# Designing a nanobody against a greasy patch with a basic fringe

How does a binder hold a surface that is mostly oil, with a few positive charges mixed in? That is the problem posed by this site on a FeoC-like transcriptional regulator from the bacterium Frischella. Leucine, methionine, proline, phenylalanine and tryptophan dominate it, with histidine, arginine and lysine among them. Greasy side chains should suit the first group, but a binder also needs some polar contacts to set its position.

The binder is a nanobody, which reaches its target through three loops, CDR1, CDR2 and CDR3. Every structure and every effect on binding described here was computed by a structure prediction model scoring the interface; nothing was measured. Residues are numbered sequentially along each chain as shown, not by an antibody scheme.

Target sequence: MLLTNIYHYIELNGRVSLLNLTRHFHLKESAIKPMLEFWVRKGKLTAINLPVSACVTNKVCADCHECDPSALQFYQLND

Starting nanobody: QVQLVESGGGLVQAGGSLRLSCTASGRTDDIIETAWFRQAPGKEREFLATVLTFDGSTYYMDSVKGRFTISRDKGKNTVYLQMDSLKPEDTAVYYCTALDLRRIDDDYWGQGTQVTVSS

Predicted starting complex, target first:
């Protein structure tokens, strides 16, 4: 089940970026975002958006002026 | 709870078509995804296609994309699998499954329907 696999991937990995999700599931952002939003609307996930300034202090991007915006959007379980 | 019943299986010649049906009954209000799987003798169950309830979007395994089509009845109690250009390797028991929002960790499964494709 696709919706279940997305939910359990985040459950297993904790806070997961939108970039990681698109790469793992081989889905474009335009396809996977509605599924994540569905889980957010149902109160199962929380969406977290970091400012671009987080690239300067975050070890996720080695060169923050080239940081993909989807690497600053995260999802985690609402528990 | 929810009961799923598959129908439409049978014997068909290679190149033929079949349409499988999956009818849900009981407390169906919280079904959020319905999918088709198959299992050939001695093999693991294989995901084929899924449909999401909230927007009707569909997703397919590459092995069946273009040959199989999943669709949902407007009444929302029946999901179909249209199988075209059938091959002997499509011979399997076909199962429908449903994800219920109340039971995220435990999908409902039908009893399965046999599809046999002769050469």
């Amino acid at each position: 089940m696709l919706l279940t696999n997305i939910y359990h991937y985040i459950e297993l990995n904790g806070r997961v970026s939108l970039l990681n999700l698109t790469r793992h599931f081989h889905l474009k952002e335009s396809a996977i975002k509605p599924m994540l939003e569905f889980w957010v609307r149902k109160g199962k996930l929380t969406a977290i958006n970091l400012p671009v300034s987080a690239c300067v202090t975050n070890k996720v991007c080695a060169d923050c002026h080239e940081c993909d915006p989807s690497a600053l959007q995260f999802y985690q379980l609402n528990d | 709870q929810v009961q799923l019943v598959e129908s439409g299986g049978g014997l068909v010649q290679a190149g033929g078509s079949l349409r499988l049906s999956c009818t849900a009954s009981g407390r169906t209000d919280d079904i959020i995804e319905t999918a088709w799987f198959r299992q050939a003798p001695g093999k693991e169950r294989e995901f084929l296609a899924t449909v999401l309830t909230f927007d009707g979007s569909t997703y397919y395994m590459d092995s069946v994309k273009g040959r199989f089509t999943i669709s949902r009845d407007k009444g929302k109690n029946t999901v179909y699998l249209q199988m075209d250009s059938l091959k002997p390797e499509d011979t399997a028991v076909y199962y429908c499954t449903a994800l219920d929002l109340r039971r995220i960790d435990d999908d409902y499964w039908g009893q399965g329907t046999q599809v046999t494709v002769s050469s």

In the starting model, the nanobody's Ile32 and Glu33 (CDR1), Leu52, Phe54 and Tyr59 (CDR2), and Leu99, Leu101, Ile104 and Asp105 (CDR3) make most of the contacts. The Glu33 side chain hydrogen-bonds to the backbone of the target's Leu2 and Leu3, and Asp105 hydrogen-bonds to the target's His8. Each trial changes the current lead, and a variant replaces that lead only if it is predicted to do better.

## Thr34→Leu with Ala98→Trp

Can larger, greasier side chains at Thr34 in CDR1 and Ala98 in CDR3 win more from the target? This variant is much less likely to bind, by the model. Both original residues only graze the target's Met1. With the changes, the model no longer settles on a trustworthy interface, so there are no new contacts to compare. Crowding is a plausible cause, since both newcomers are bulkier, but the trial cannot say which one matters more.

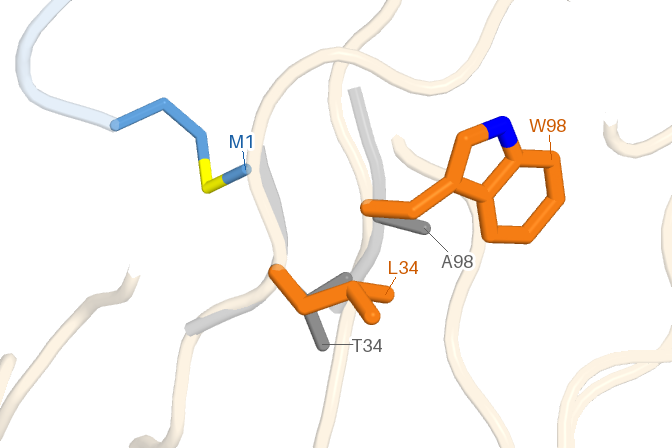
Thr34→Leu and Ala98→Trp laid onto the earlier pose near the target's Met1, with old side chains gray, new ones orange and target residues blue. Throughout, dashed lines are the polar contacts of just the one model drawn; only those that persist from model to model count as bonds in the text.

## Leu101→Phe with Ile104→Leu

What if CDR3 trades one greasy side chain for an aromatic one and reshapes another? Together, these changes are predicted to stabilize the complex. Leu101 sits against the target's Trp39 and Lys42; Phe101 keeps both and adds Lys44. Leu104 stays on Trp39 but gives up Ile104's contact with Tyr7, and the neighboring Asp105 loses its hydrogen bond to His8. The flat, aromatic Phe101 may suit Trp39 better and outweigh those losses, though the two changes are not separated. Phe101 and Leu104 both enter the current lead.

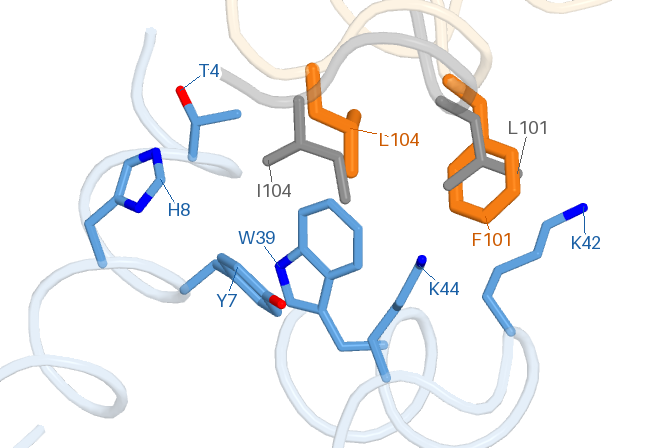
Leu101→Phe and Ile104→Leu beside the target's Tyr7, His8, Trp39, Lys42 and Lys44.

## Thr50→Asn, Asp55→Glu and Leu104→Pro

Do two modest changes in CDR2 combine well with a proline in CDR3? The trio is expected to reduce affinity sharply, and the current lead stays. In that lead, Thr50 lightly meets the target's Leu2, Asp55 brushes Pro34, and Leu104 rests on Trp39. None of these contacts can be traced in the variant, which lacks a reliable docked position. Proline is smaller than leucine and may cover less of Trp39, but the other two changes could contribute as well.

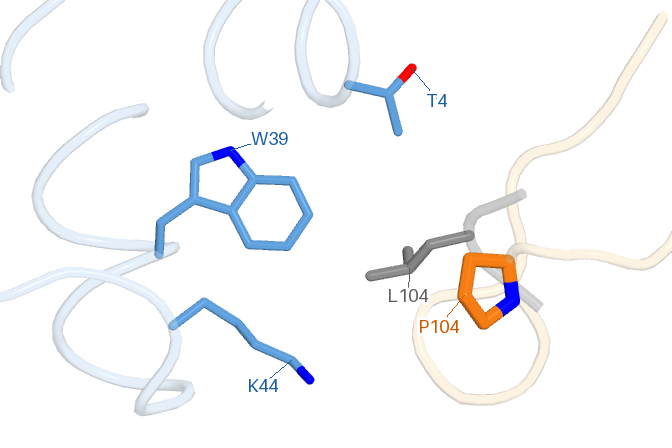
Leu104→Pro laid onto the earlier pose, with the target's Thr4, Trp39 and Lys44.

## Ile32→Asn, Phe101→Ser and Leu104→Asn

Can polar side chains replace three greasy ones, one in CDR1 and two in CDR3? By the model, the variant is far less likely to bind. Ile32 lies on the target's Leu3, Phe38 and Trp39, Phe101 covers Trp39, Lys42 and Lys44, and Leu104 adds to the cover over Trp39. All three changes put polar groups where the target is largely hydrophobic, which probably explains why the model finds no dependable interface.

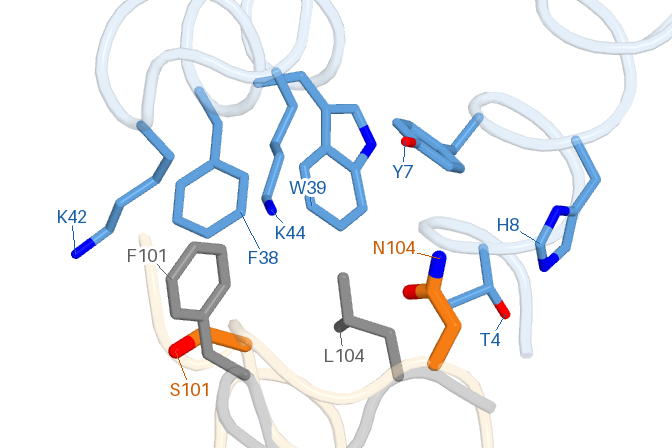
Ile32's CDR3 partners in this trial, Phe101→Ser and Leu104→Asn, laid onto the earlier pose near the target's Phe38, Trp39, Lys42 and Lys44.

## Leu52→Lys, Ala98→Val and Phe101→Asp

Would charge work better, with a lysine in CDR2 and an aspartate in CDR3, alongside a slightly larger residue at 98? This combination is predicted to destabilize the complex badly. Leu52 sits on the target's Leu3 and Met35, poor company for a charged lysine. Asp101 might seem suited to Lys42 and Lys44, but it cannot replace Phe101's greasy, aromatic contact with Trp39. That loss may count for more, although the variant has no reliable pose to confirm it.

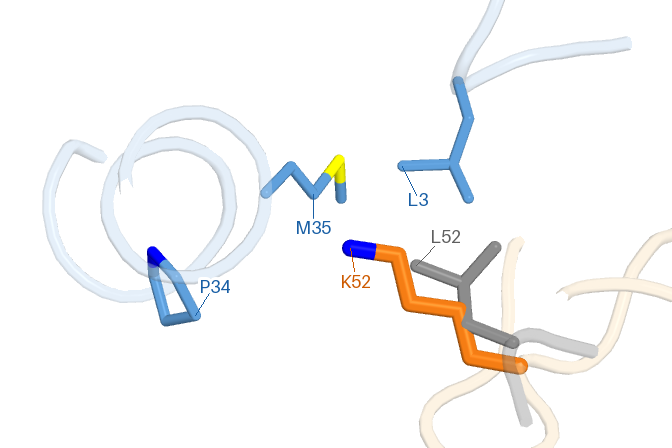
Leu52→Lys laid onto the earlier pose, facing the target's Leu3, Pro34 and Met35.

## Asp100→Ser with Asp105→Tyr

Are the two CDR3 aspartates dispensable? Replacing them this way is expected to hurt a great deal. The old contacts offer little explanation: Asp100 has no steady contact with the target, and Asp105 only skims His8. Tyrosine is much larger than aspartate, so it may disturb a crowded spot, but the model gives no dependable new interface in which to check.

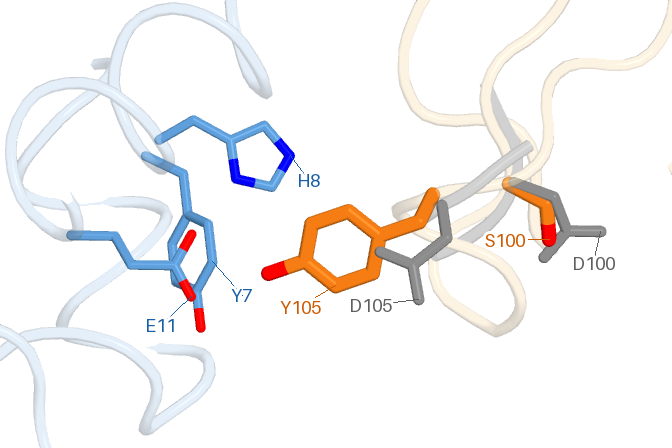
Asp100→Ser and Asp105→Tyr laid onto the earlier pose near the target's Tyr7, His8 and Glu11.

## Tyr59→His, Ala98→Ser and Phe101→Leu

What happens when Tyr59 in CDR2 shrinks to histidine, while CDR3 takes a serine at 98 and regains its original leucine at 101? The model predicts a large loss of affinity. Here the docked pose survives, so the contacts can be compared. His59 keeps the target's Leu2 and Met35 but loses Leu27. Leu101 keeps Trp39 and Lys42 but loses Lys44, while Ser98 touches Met1 as lightly as alanine did. Both losses fit a move to smaller side chains, yet they look modest beside so large a drop.

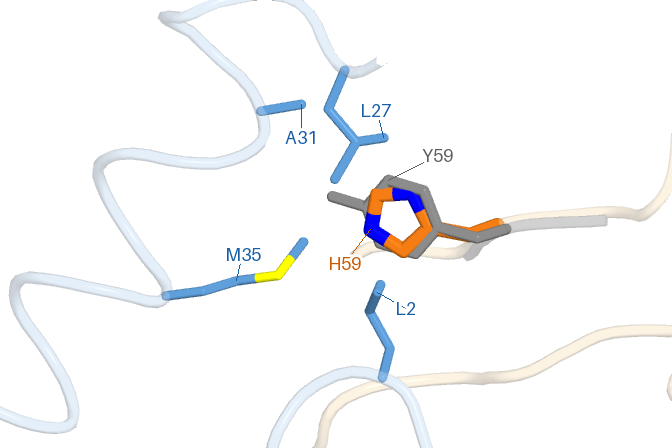
Tyr59→His beside the target's Leu2, Leu27, Ala31 and Met35.

## Leu52→Tyr with Ala98→Trp

Could bigger aromatic residues fill space at Leu52 in CDR2 and Ala98 in CDR3? The pair is much less likely to bind, by the model. Leu52 has a compact greasy contact with the target's Leu3 and Met35, and Ala98 has only a faint one with Met1. Both replacements add considerable bulk, so crowding is again a reasonable suspicion. No settled interface emerges to show which side chain is at fault.

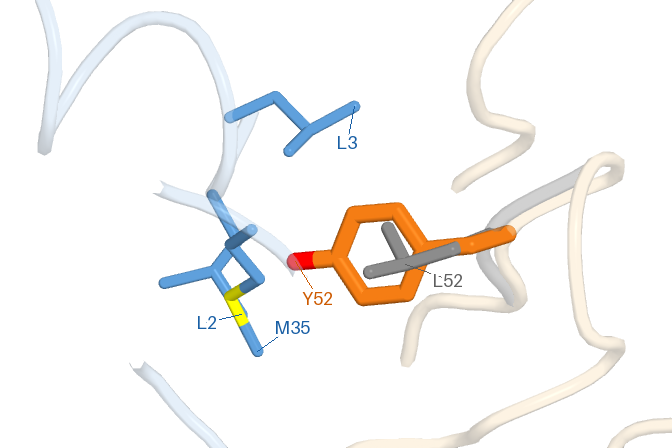
Leu52→Tyr laid onto the earlier pose, with the target's Leu2, Leu3 and Met35.

## Ile32→Met with Phe54→Val

If the patch simply wants grease, will other hydrophobic residues do at Ile32 in CDR1 and Phe54 in CDR2? This swap is predicted to destabilize the complex strongly. Ile32 covers the target's Leu3, Phe38 and Trp39, while Phe54 spans Leu3, Pro34, Met35 and Phe38. Valine is smaller than phenylalanine and has no aromatic ring, so it probably covers less of that surface. Being hydrophobic does not seem to be enough, though the share owed to Met32 is unknown.

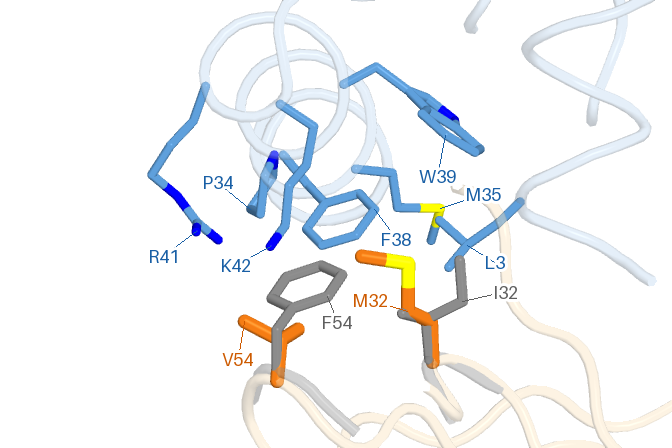
Ile32→Met and Phe54→Val laid onto the earlier pose near the target's Leu3, Pro34, Met35, Phe38 and Trp39.

## Phe101→Leu, Leu104→Ile and Asp105→Ser

Does CDR3 do better with the starting residues back at 101 and 104, plus a serine at 105? These changes are expected to hurt, though less severely than many others. Leu101 loses the target's Lys44, but Ile104 reaches Tyr7 and Lys44 as well as Trp39, and nearby Leu99 gains Leu3. Ser105 meets His8 as weakly as Asp105 does. On contacts alone the variant looks no poorer, so they do not explain the result. It does agree with the earlier trial that favored Phe101 and Leu104 as a pair.

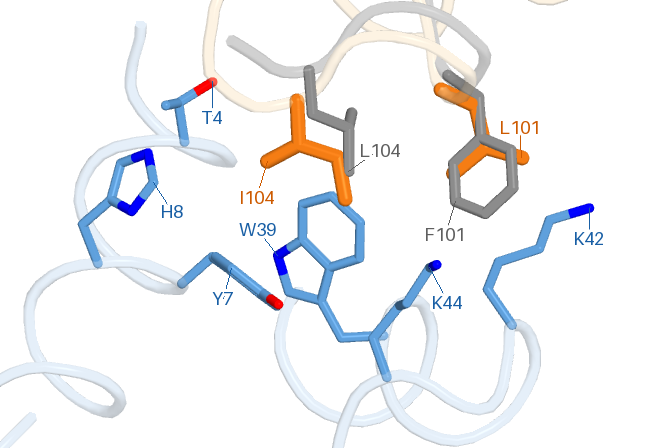
Phe101→Leu and Leu104→Ile beside the target's Tyr7, His8, Trp39, Lys42 and Lys44.

## Leu52→Gln with Tyr59→Lys

Can CDR2 tolerate a polar residue at 52 and a charged one at 59? The model expects a steep fall in affinity. Leu52 meets the target's Leu3 and Met35, and Tyr59 meets Leu2, Leu27 and Met35, all hydrophobic partners. Glutamine and lysine are likely mismatched to them, and the variant has no dependable interface. The current lead is unchanged.

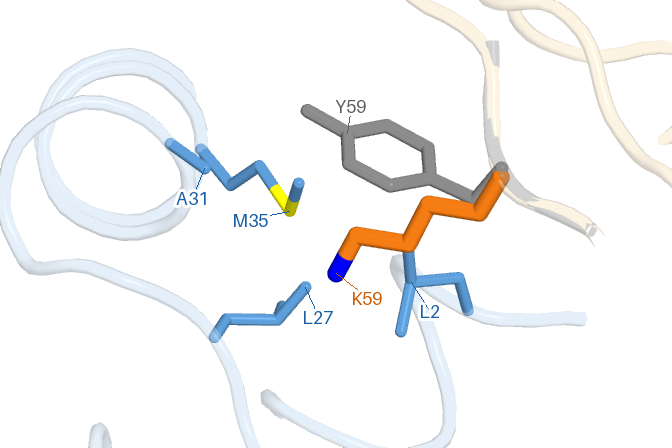
Tyr59→Lys laid onto the earlier pose, with the target's Leu2, Leu27, Ala31 and Met35.

## Glu33→Met with Leu99→Ser

What if the polar and greasy roles are swapped, with methionine at Glu33 in CDR1 and serine at Leu99 in CDR3? This is much less likely to bind, by the model. The Glu33 side chain touches the target's Met1, Leu2 and Leu3 and hydrogen-bonds to the backbone of the two leucines. Methionine cannot make those bonds. Leu99, which lies on Met1 and Thr4, also gives up its greasy surface. Either loss could matter, and the trial does not separate them.

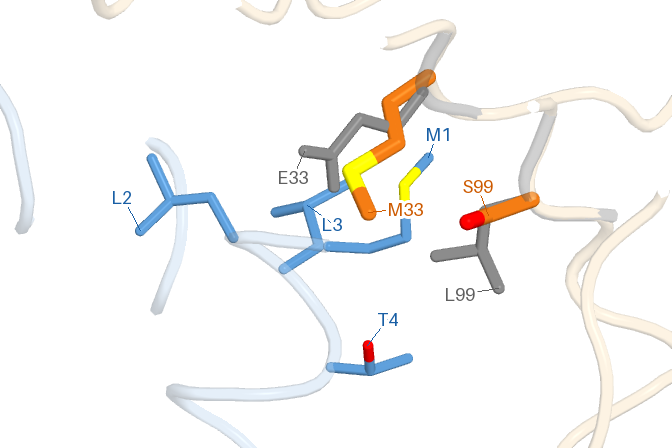
Glu33→Met and Leu99→Ser laid onto the earlier pose near the target's Met1, Leu2, Leu3 and Thr4.

## Leu99→Phe with Leu104→Ile

Can Leu99 grow into an aromatic residue while 104 returns to isoleucine? Together, the changes are predicted to destabilize the complex severely. Leu99 contacts the target's Met1 and Thr4, and Leu104 contacts Trp39. No reliable pose remains, whereas an earlier variant with Ile104 still docked. That casts some suspicion on the bulk of Phe99, without proving it.

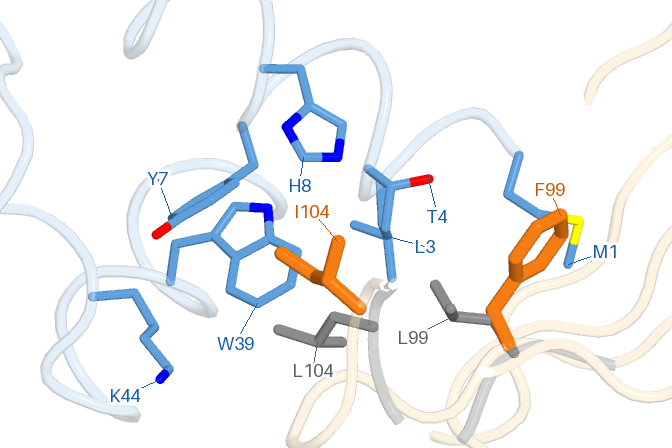
Leu99→Phe and Leu104→Ile laid onto the earlier pose near the target's Met1, Thr4, Tyr7 and Trp39.

## Asp29→Ser, Asp55→Asn and Leu99→Val

Do the loops benefit from losing two negative charges, one in CDR1 and one in CDR2, and from a slightly smaller residue at 99? The trio is expected to enhance affinity. Its direct contacts hardly move: Ser29 has no steady contact, just like Asp29, Asn55 still brushes the target's Pro34, and Val99 still sits on Met1 and Thr4. Elsewhere, Thr50 now rests on Leu2 and Tyr59 adds Ala31. Those gains fit a slightly better settled CDR2, but they do not reveal which change is responsible. Ser29, Asn55 and Val99 all join the current lead.

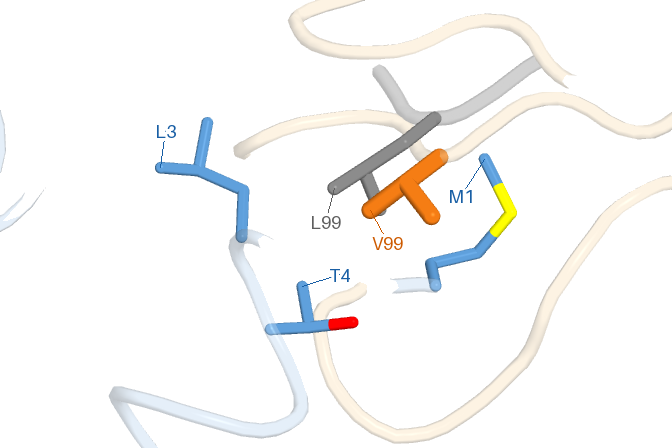
Leu99→Val beside the target's Met1, Leu3 and Thr4.

## Glu33→Val with Thr97→Ile

Could two branched, greasy residues serve better at Glu33 in CDR1 and Thr97 in CDR3? The model predicts a much weaker complex. Valine cannot supply the side-chain hydrogen bonds that Glu33 makes to the backbone of the target's Leu2 and Leu3, a likely part of the problem. Thr97 only grazes Met1, so its contribution is harder to judge, and the variant offers no settled interface.

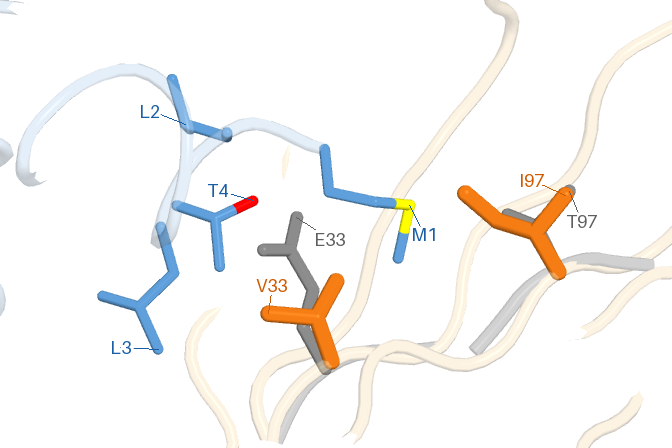
Glu33→Val and Thr97→Ile laid onto the earlier pose near the target's Met1, Leu2, Leu3 and Thr4.

## Ile32→Arg with Tyr59→Leu

Will the site accept a positive charge at Ile32 in CDR1 if Tyr59 in CDR2 becomes a plain greasy residue? This pair is expected to hurt badly. Ile32 lies against the target's Leu3, Phe38 and Trp39, where arginine's charge is probably unwelcome. Tyr59 covers Leu2, Leu27, Ala31 and Met35, and leucine is smaller. The model finds no dependable pose, so the two effects remain entangled.

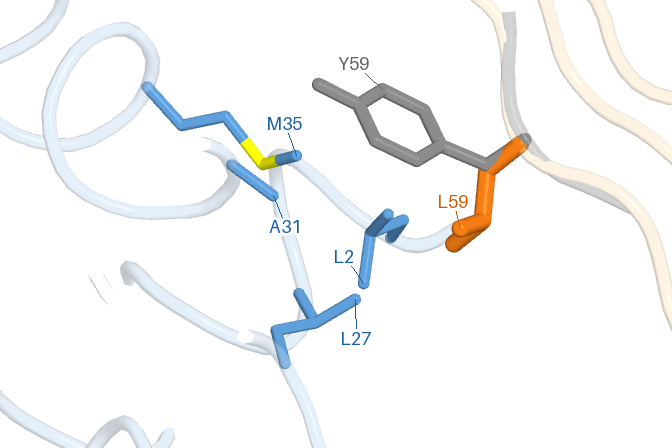
Tyr59→Leu laid onto the earlier pose, with the target's Leu2, Leu27, Ala31 and Met35.

## Asn55→Arg, Tyr59→Leu and Phe101→Ile

Does Leu59 fare better in different company, with arginine at 55 in CDR2 and isoleucine at 101 in CDR3? By the model, binding is again far less likely. Asn55 only skims the target's Pro34, but Tyr59 and Phe101 are substantial contacts, the latter on Trp39, Lys42 and Lys44. Both lose their aromatic rings here, which may cost cover over the patch. Once more, there is no trustworthy interface to test that idea.

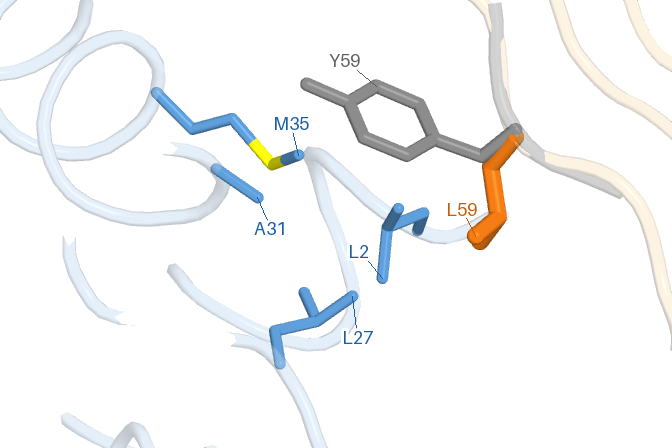
Tyr59→Leu laid onto the earlier pose, in the variant with Asn55→Arg and Phe101→Ile, near the target's Leu2, Leu27, Ala31 and Met35.

## Glu33→Leu, Leu52→Ile and Phe54→Tyr

Can close relatives stand in at Leu52 and Phe54 in CDR2 while Glu33 in CDR1 turns greasy? The combination is predicted to reduce affinity greatly. Leu33 cannot make Glu33's hydrogen bonds to the target's Leu2 and Leu3. Ile52 remains hydrophobic, and Tyr54 remains aromatic but adds a polar group where Phe54 meets Leu3, Pro34 and Phe38. The lost hydrogen bonds are the clearest suspect, but not an isolated one.

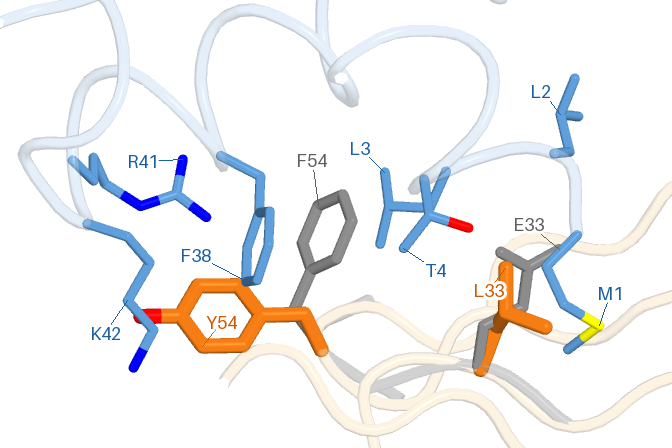
Glu33→Leu and Phe54→Tyr laid onto the earlier pose near the target's Met1, Leu2, Leu3 and Phe38.

## The design that leads at the end

The best design carries Ser29, Asn55, Val99, Phe101 and Leu104. It is predicted to bind far better than the starting nanobody, with moderate confidence in its modelled interface. In that model, Leu104 touches the target's Tyr7 as well as Trp39, and its backbone hydrogen-bonds to His8.

Final nanobody: QVQLVESGGGLVQAGGSLRLSCTASGRTSDIIETAWFRQAPGKEREFLATVLTFNGSTYYMDSVKGRFTISRDKGKNTVYLQMDSLKPEDTAVYYCTAVDFRRLDDDYWGQGTQVTVSS

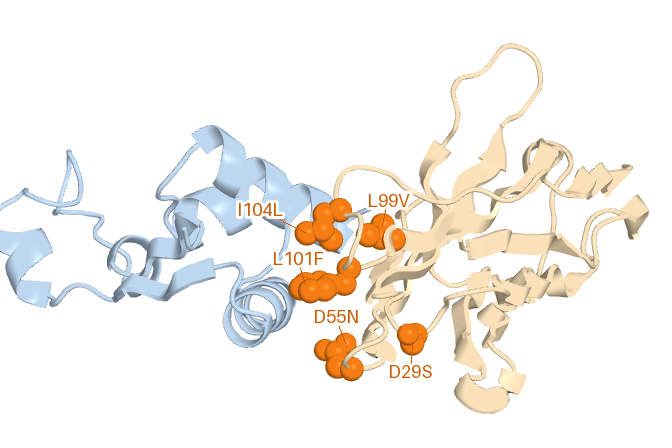
The whole final complex, with the target pale blue, the binder pale orange and the side chains that differ from the start shown as orange spheres.

## What this target wants from a binder

The predictions favor a fitted greasy surface held in place by a few polar contacts. In CDR1, they favor Ile32 against the target's Leu3, Phe38 and Trp39; asparagine, methionine and arginine all appear in variants that fare far worse. Beside it, Glu33 is the key polar residue, reaching the backbone of Leu2 and Leu3. Methionine, valine and leucine cannot replace those hydrogen bonds, and every variant carrying one of them drops sharply.

In CDR2, the favored set is Leu52 on Leu3 and Met35, Phe54 on Leu3, Pro34 and Phe38, and Tyr59 on Leu2, Leu27, Ala31 and Met35. Shape seems to matter as well as grease, since isoleucine at 52, valine at 54 and leucine at 59 all sit in poorly ranked variants.

In CDR3, the predictions favor an aromatic Phe101 over Trp39 and the nearby lysines, with Leu104 beside it. At 99, a modest hydrophobic residue, leucine or valine, appears in the leads, while serine and phenylalanine do not.

What to avoid is polar or charged side chains facing the greasy patch, and, more tentatively, added bulk at Ala98. Most of these changes were tried together, so each lesson about a single position is a lead to test on its own, not a settled rule.